# Editing a nanobody against a PAS domain-containing protein

## The starting design

The starting design is a 119-residue nanobody (VHH) modelled against a PAS domain-containing protein from Candidatus Edwardsbacteria. All structures and outcomes are computed by comparing predicted complexes, and none is measured.

Target: MDDNKVKELLGELEASLVNSPHLAVMILDKDMQIVWHNKRFGDEFGESGEVVGKRCFDITAAGKPHAGCPLKVSQKEGRNTKGYFDMGDKLFFFLTIPLKDGYAAKVHTYLPKDGQGKIEEI

Starting binder: EVQLVESGGGVVQPGGSLRLSCAASGSSISKYIAAWYRQAPGKQRELVALILRTNNAFSADSVKGRFTISRVNAKDTVYLQMNSLRPEDTALYYCYMYRFVRSGRLDYWGQGTLVTVSS

Predicted starting complex, target first:
Amino acid sequence: MDDNKVKELLGELEASLVNSPHLAVMILDKDMQIVWHNKRFGDEFGESGEVVGKRCFDITAAGKPHAGCPLKVSQKEGRNTKGYFDMGDKLFFFLTIPLKDGYAAKVHTYLPKDGQGKIEEI
Amino acid sequence: EVQLVESGGGVVQPGGSLRLSCAASGSSISKYIAAWYRQAPGKQRELVALILRTNNAFSADSVKGRFTISRVNAKDTVYLQMNSLRPEDTALYYCYMYRFVRSGRLDYWGQGTLVTVSS
Repeated sequence: MDDNKVKELLGELEASLVNSPHLAVMILDKDMQIVWHNKRFGDEFGESGEVVGKRCFDITAAGKPHAGCPLKVSQKEGRNTKGYFDMGDKLFFFLTIPLKDGYAAKVHTYLPKDGQGKIEEI
Repeated sequence: EVQLVESGGGVVQPGGSLRLSCAASGSSISKYIAAWYRQAPGKQRELVALILRTNNAFSADSVKGRFTISRVNAKDTVYLQMNSLRPEDTALYYCYMYRFVRSGRLDYWGQGTLVTVSS
């Protein structure tokens, strides 16, 4: 397999992950404002004309408890951070990823609490 | 203009169950995030449960495991199933719906439905 084939496959993988129906993805600026999001995020919270330019926690907190800011830690320390909290039936899982020039990505999804999943391995 | 009408409140004994309904008119609820709030006498209004535009839902710690929010977009209706009711759950329960718009958010409240848990 040559390097051109690998680059092609990585491109397909990136598109599949970013456009996942299971992962909500957003890009945030240094002031925690949403500059872009994928379709899954929009399906849950609102379309780009409605949410871009707003701060992510003003959109996603939605009255939920909010202890500390993992994104702020990720930006300050230049490393990935992650967390979860109990939503009742599911766990809300999130990951923050520092990007260049003070940007960051945030990815979140929901995990079952009771082992109802059919596949246990990632 | 969206109007929200709650129903299903009433008097119930401790340990009992009630199901609240919030019927929306004037627009489809499919673009709205929906929630139930409650306010007991002398207390601040508090979030009880919230459901995203999808079926992903959150409930407050005080009611977790006992109350379940749900939505049926085809009926423009949001529900709150209340099980194992306690006297502390006595309150006026409000339906709340909102969506984000370019300049902020657009939101609507119902008039409330009273739940009384007494023995």

Numbering is sequential along each chain rather than by an antibody scheme. In CDR2, L52, R53 and T54 cover the target's helical D43–F45 stretch, N56 hydrogen-bonds to target E44 and K90, and F58 lies against target M87. Framework K64 forms a salt bridge with target D86. In CDR3, R99 pairs with target E50, F100 rests on target E50, V51, K54 and I59, and the backbones of V101 and R102 hydrogen-bond to target K54.

Each trial edits the template, the best design so far, which is initially this one.

## Trial 1: I33E/L52S/R53F

Once I33E/L52S/R53F is introduced, binding is expected to fall sharply relative to the template. All three positions face target E44 and F45, and the variant has no reliable pose. Adding a carboxylate, shrinking a hydrophobe and removing a positive charge could each be unsuitable beside this acidic and aromatic pair.

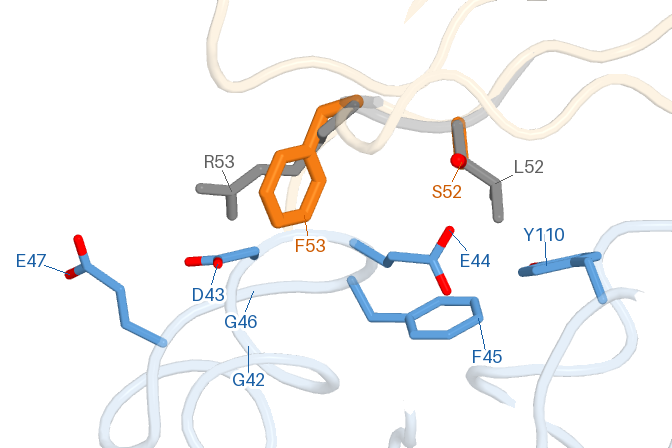
R53F and L52S near target D43, E44 and F45, with the variant laid onto the earlier pose (old side chains gray, new orange, target residues blue). In every panel, a dashed line is a polar contact in that particular model; the text counts only contacts that most of the models share.

## Trial 2: I33V

The predicted effect of I33V on affinity is strongly detrimental. In CDR1, I33 only grazes target E44 and F45, yet removing one carbon leaves the binder without a dependable placement. So faint a contact does not explain the loss.

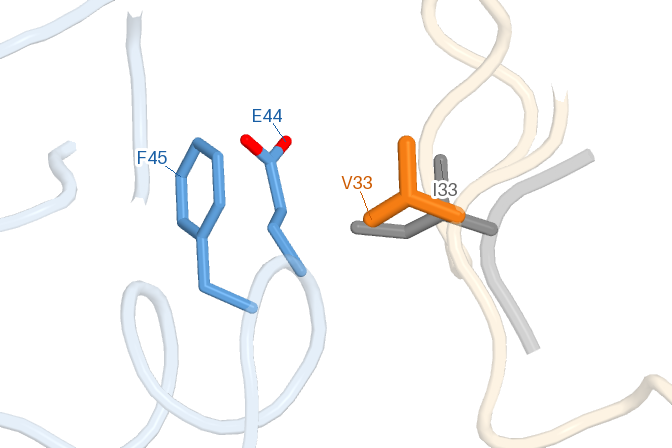
I33V beside target E44 and F45.

## Trial 3: K31R/L52F/V101R

The binder bearing K31R/L52F/V101R is predicted to underperform the template. Originally K31 brushes target E47, L52 covers target E44 and F45, and V101 bonds to target K54. All three side chains grow, but the resulting pose is too uncertain to assign responsibility.

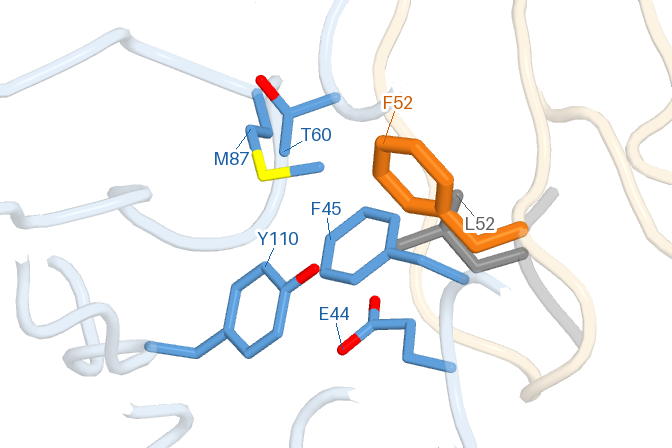
L52F with target E44, F45, T60 and M87.

## Trial 4: V101R

Relative to the template, V101R makes a much poorer predicted binder. This edit alone unsettles the pose and may account for the previous decline. V101 bonds to target K54 through its backbone, so arginine may disturb the loop's shape or bring an unwelcome positive charge near that lysine.

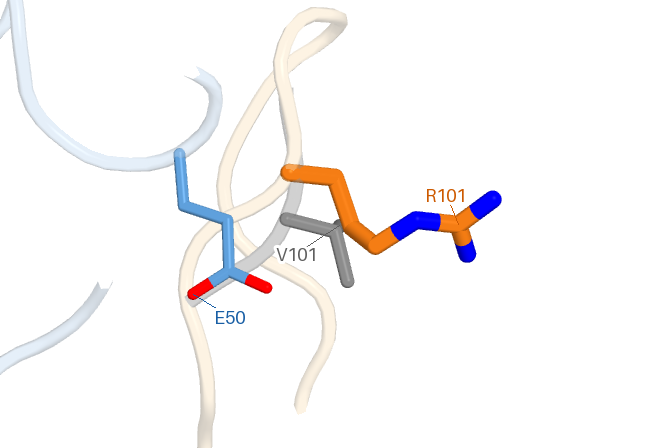
V101R near target E50.

## Trial 5: N56E

The next edit is N56E, and the computed outcome is an improvement. Asparagine hydrogen-bonds to target E44 and K90, whereas glutamate forms salt bridges with target R40 and K90 and still lies against target Y110. A negative charge plausibly suits these two basic neighbours.

Elsewhere, T54 loses its hydrogen bond to target E44, while I33 settles against target F45 and F58 reaches target F92. This variant becomes the template.

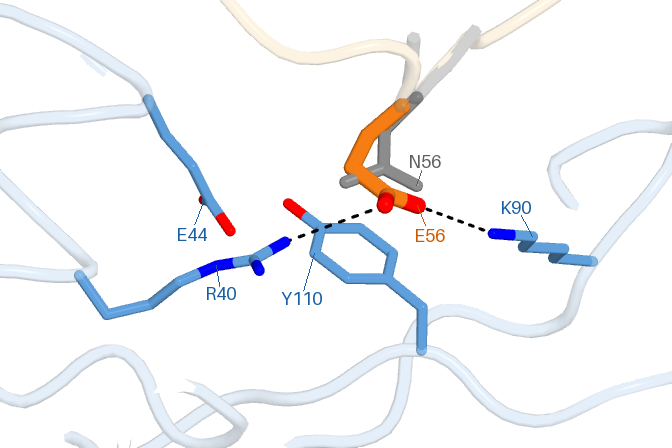
N56E among target R40, E44, K90 and Y110.

## Trial 6: I33H/L50K/V101F

With I33H/L50K/V101F, binding is expected to decrease greatly. Polar histidine replaces the isoleucine against target F45, lysine replaces a leucine that now has no stable contact, and a ring enters CDR3 at the bond to target K54. No credible pose emerges to separate their effects.

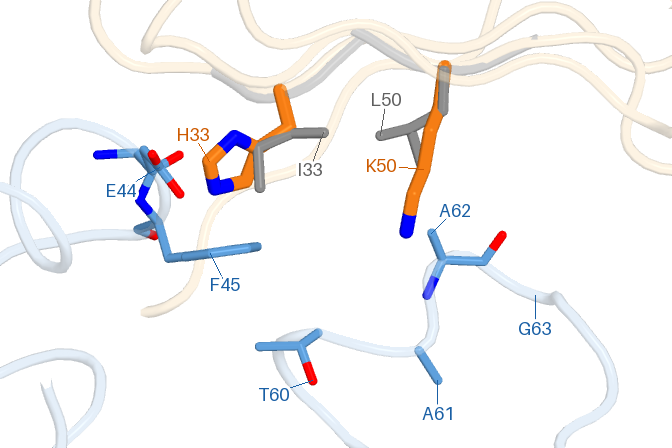
I33H and L50K near target F45, A61 and A62, with the variant laid onto the earlier pose.

## Trial 7: E56N/F58L/V101R

The modelled effect of E56N/F58L/V101R on affinity is severely detrimental, and the pose is unresolved. The edits remove the charge paired with target R40 and K90 and the ring against target M87 and F92. Because V101R is already damaging alone, little can be inferred about the other two.

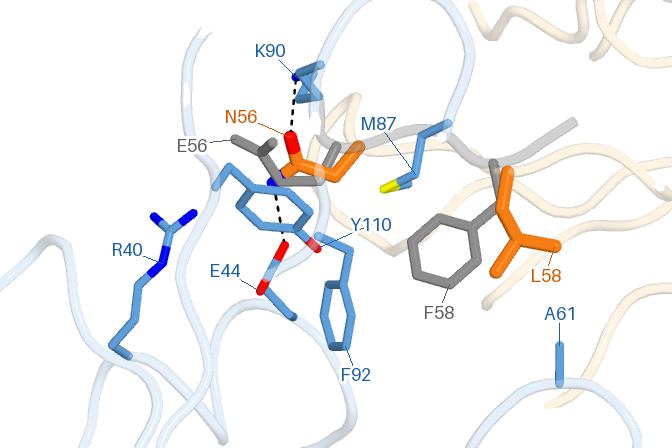
E56N and F58L with target R40, M87, K90 and F92.

## Trial 8: L52H/F58L/V101H

The binder bearing L52H/F58L/V101H is predicted to fall far short of the template. It has no trustworthy placement. Weaker hydrophobic packing on target F45 and M87 could contribute, as could disturbance of the CDR3 backbone at target K54.

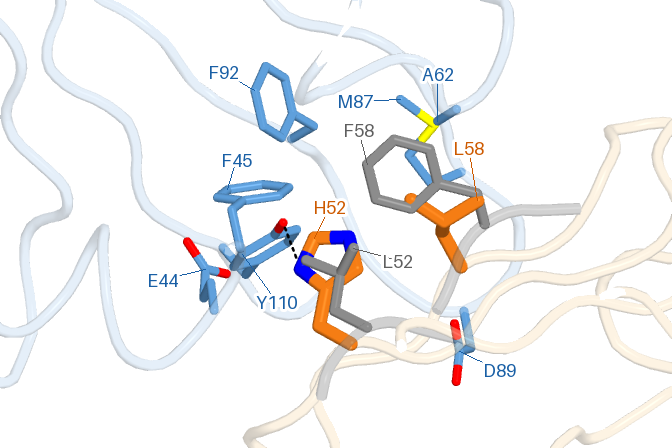
L52H and F58L with target E44, F45, M87 and F92.

## Trial 9: L50N/T54S/S59M

Relative to the template, L50N/T54S/S59M makes a better predicted binder. Position 50 has no lasting contact before or after. S54 keeps threonine's packing on target D43 and E44 and adds a backbone hydrogen bond to D43. At position 59, serine's bonds to target M87 give way to methionine packing and backbone bonding with target D89.

F58 also leaves target F92 for K90 and Y110. The gain may reflect this resettling of CDR2, although no edit is isolated. All three enter the template.

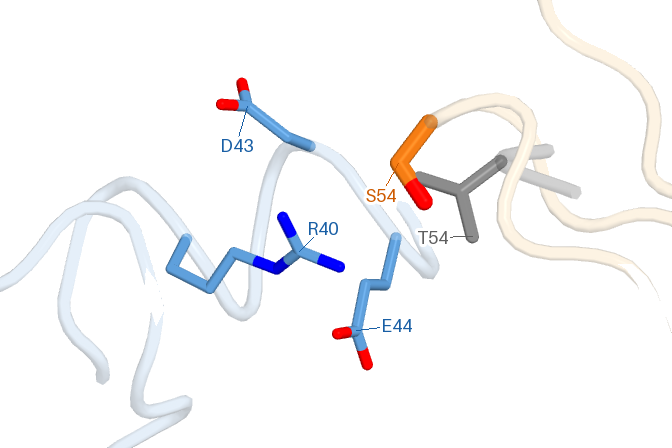
T54S beside target R40, D43 and E44.

## Trial 10: L52F/F58M/R102P

The edits here are L52F/F58M/R102P, and the computed outcome is a steep decline, with no well-defined pose. Position 52 grows beside target F45, and position 58 loses its ring against target M87, K90 and Y110. Proline lacks an amide hydrogen and restricts the backbone, so it may disrupt the bond from position 102 to target K54.

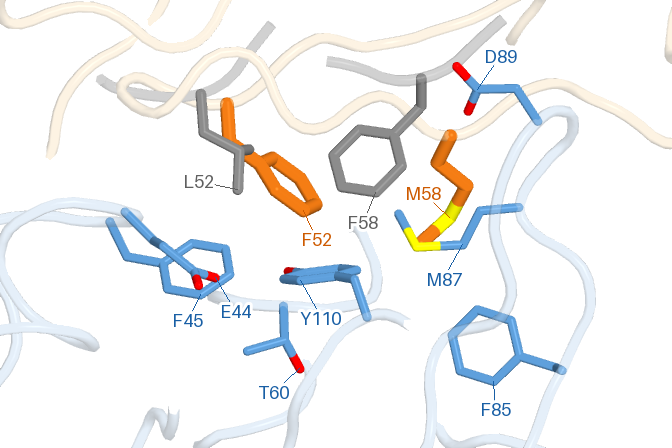
L52F and F58M with target F45, M87 and Y110.

## Trial 11: I33L/L52F/S54T

Once I33L/L52F/S54T is introduced, binding is expected to increase. L33 retains the contact with target F45. Where L52 covers target E44 and F45, F52 spans target F45, T60 and M87, a largely nonpolar surface that plausibly suits a broad ring. The restored T54 packs as serine does, without the backbone bond to target D43.

Framework L47 now meets target A61 and A62, and N50 bonds to the backbone of A61, although R53 loses a salt bridge to target E50. The earlier declines involving L52F may therefore stem from its companion edits. This variant becomes the template.

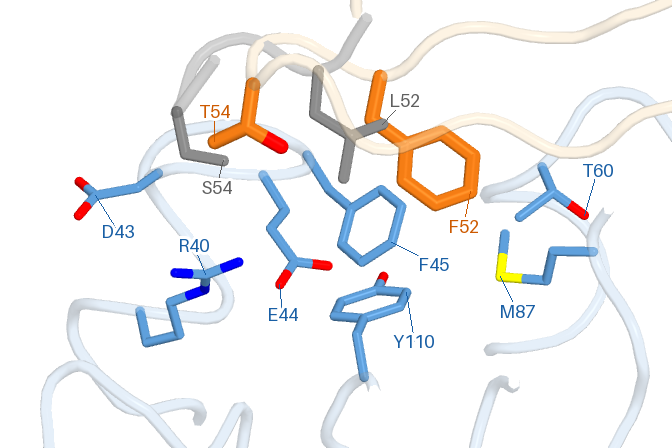
L52F and S54T with target D43, E44, F45, T60 and M87.

## Trial 12: M59L/R99Y/V101W

The predicted effect of M59L/R99Y/V101W on affinity is heavily detrimental, and the binder cannot be placed with confidence. M59, now against target M87 and G88, becomes branched. Tyrosine cannot reproduce the R99 salt bridge to target E50, and tryptophan adds bulk where CDR3 bonds to target K54. Any of these could matter.

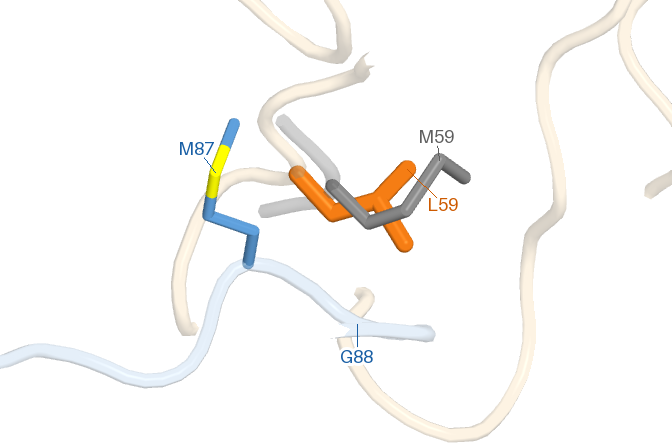
M59L beside target M87 and G88.

## Trial 13: G104Y

The binder bearing G104Y is predicted to perform far below the template. Both residues merely skim target K54. R53 regains its salt bridge to target E50, but L47 leaves target A62, F52 leaves target T60, and Y98 loses its bond to the backbone of target I59. Glycine may permit a CDR3 conformation that supports these contacts.

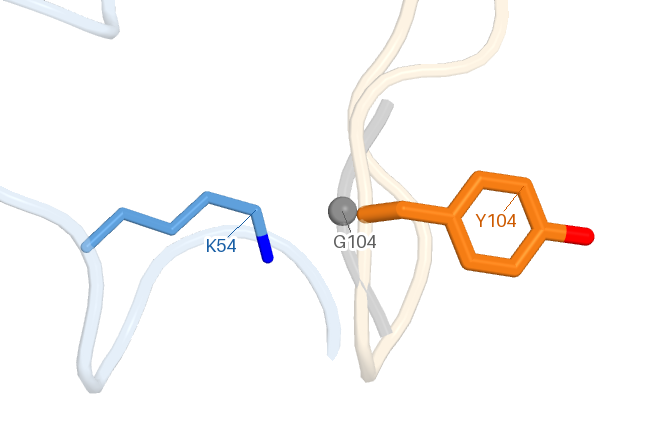
G104Y near target K54.

## Trial 14: F52L/A57S/M59S

Relative to the template, F52L/A57S/M59S makes a poorer predicted binder. Leucine retreats from target T60 and M87 to E44 and F45. Position 57 remains peripheral, and S59 keeps the backbone bond to target M87 but loses methionine's packing. L47 and N50 also disengage from target A61. The decline is consistent with reduced hydrophobic coverage.

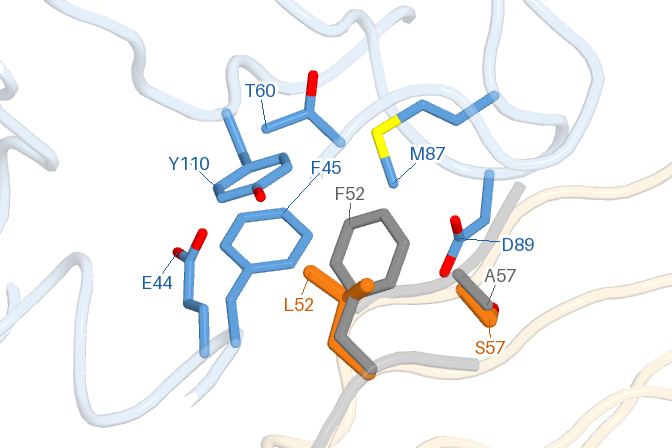
F52L and A57S with target F45, T60, M87 and D89.

## Trial 15: E56N/A57S/M59S

The edits are E56N/A57S/M59S, and the computed outcome is a decline. N56 trades the salt bridges with target R40 and K90 for hydrogen bonds to target E44 and K90. S57 and S59 only skirt target M87. New contacts from F52 and T54 to target E44 apparently do not compensate, which agrees with the earlier gain from N56E.

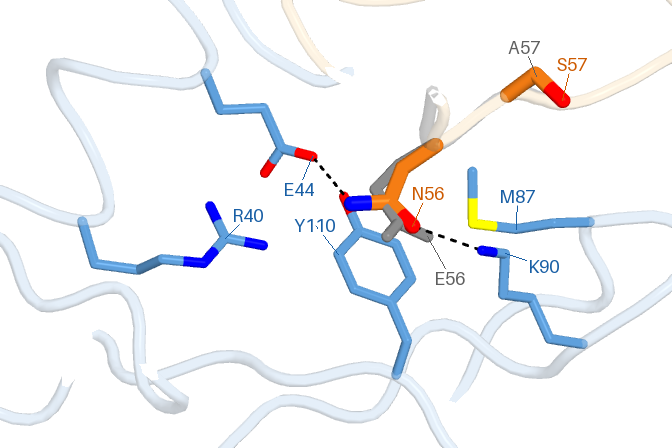
E56N and A57S with target R40, E44, M87 and K90.

## The resulting design

The best design comes from trial 11 and carries I33L/L50N/L52F/N56E/S59M. It is predicted to bind far better than the start, with moderate confidence in its interface.

Final binder: EVQLVESGGGVVQPGGSLRLSCAASGSSISKYLAAWYRQAPGKQRELVANIFRTNEAFMADSVKGRFTISRVNAKDTVYLQMNSLRPEDTALYYCYMYRFVRSGRLDYWGQGTLVTVSS

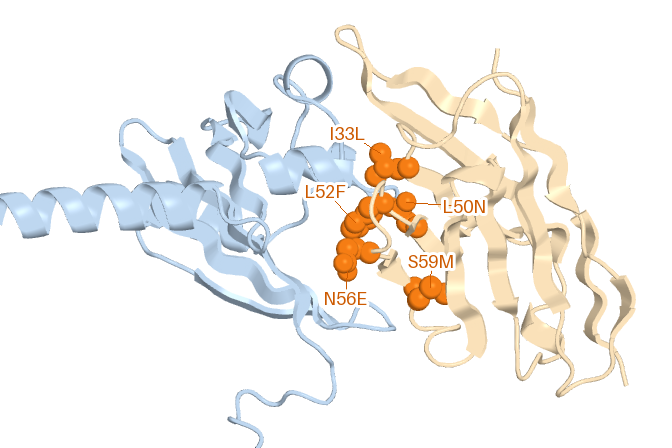
The whole final complex, with the target pale blue, the binder pale orange and side chains that differ from the start as orange spheres.

## What the target wants

The predictions favor an acidic residue at binder position 56, between target R40 and K90, the only gain traced to a single edit. They also favor hydrophobic coverage of target F45, T60, M87 and G88 by L33, F52, F58 and M59, with N50 bonding to the backbone of target A61. These preferences rest on combined edits. Position 54 accommodates either serine or threonine against target D43 and E44.

In CDR3, the favored designs keep R99 paired with target E50, F100 against target V51 and I59, and the V101 and R102 backbones bonded to target K54. Every variant with a larger residue at 101 is predicted to bind worse, though only arginine is tested alone. Valine at 33 and tyrosine at 104 are also best avoided, since both carry large predicted costs at positions that hardly touch the target when edited.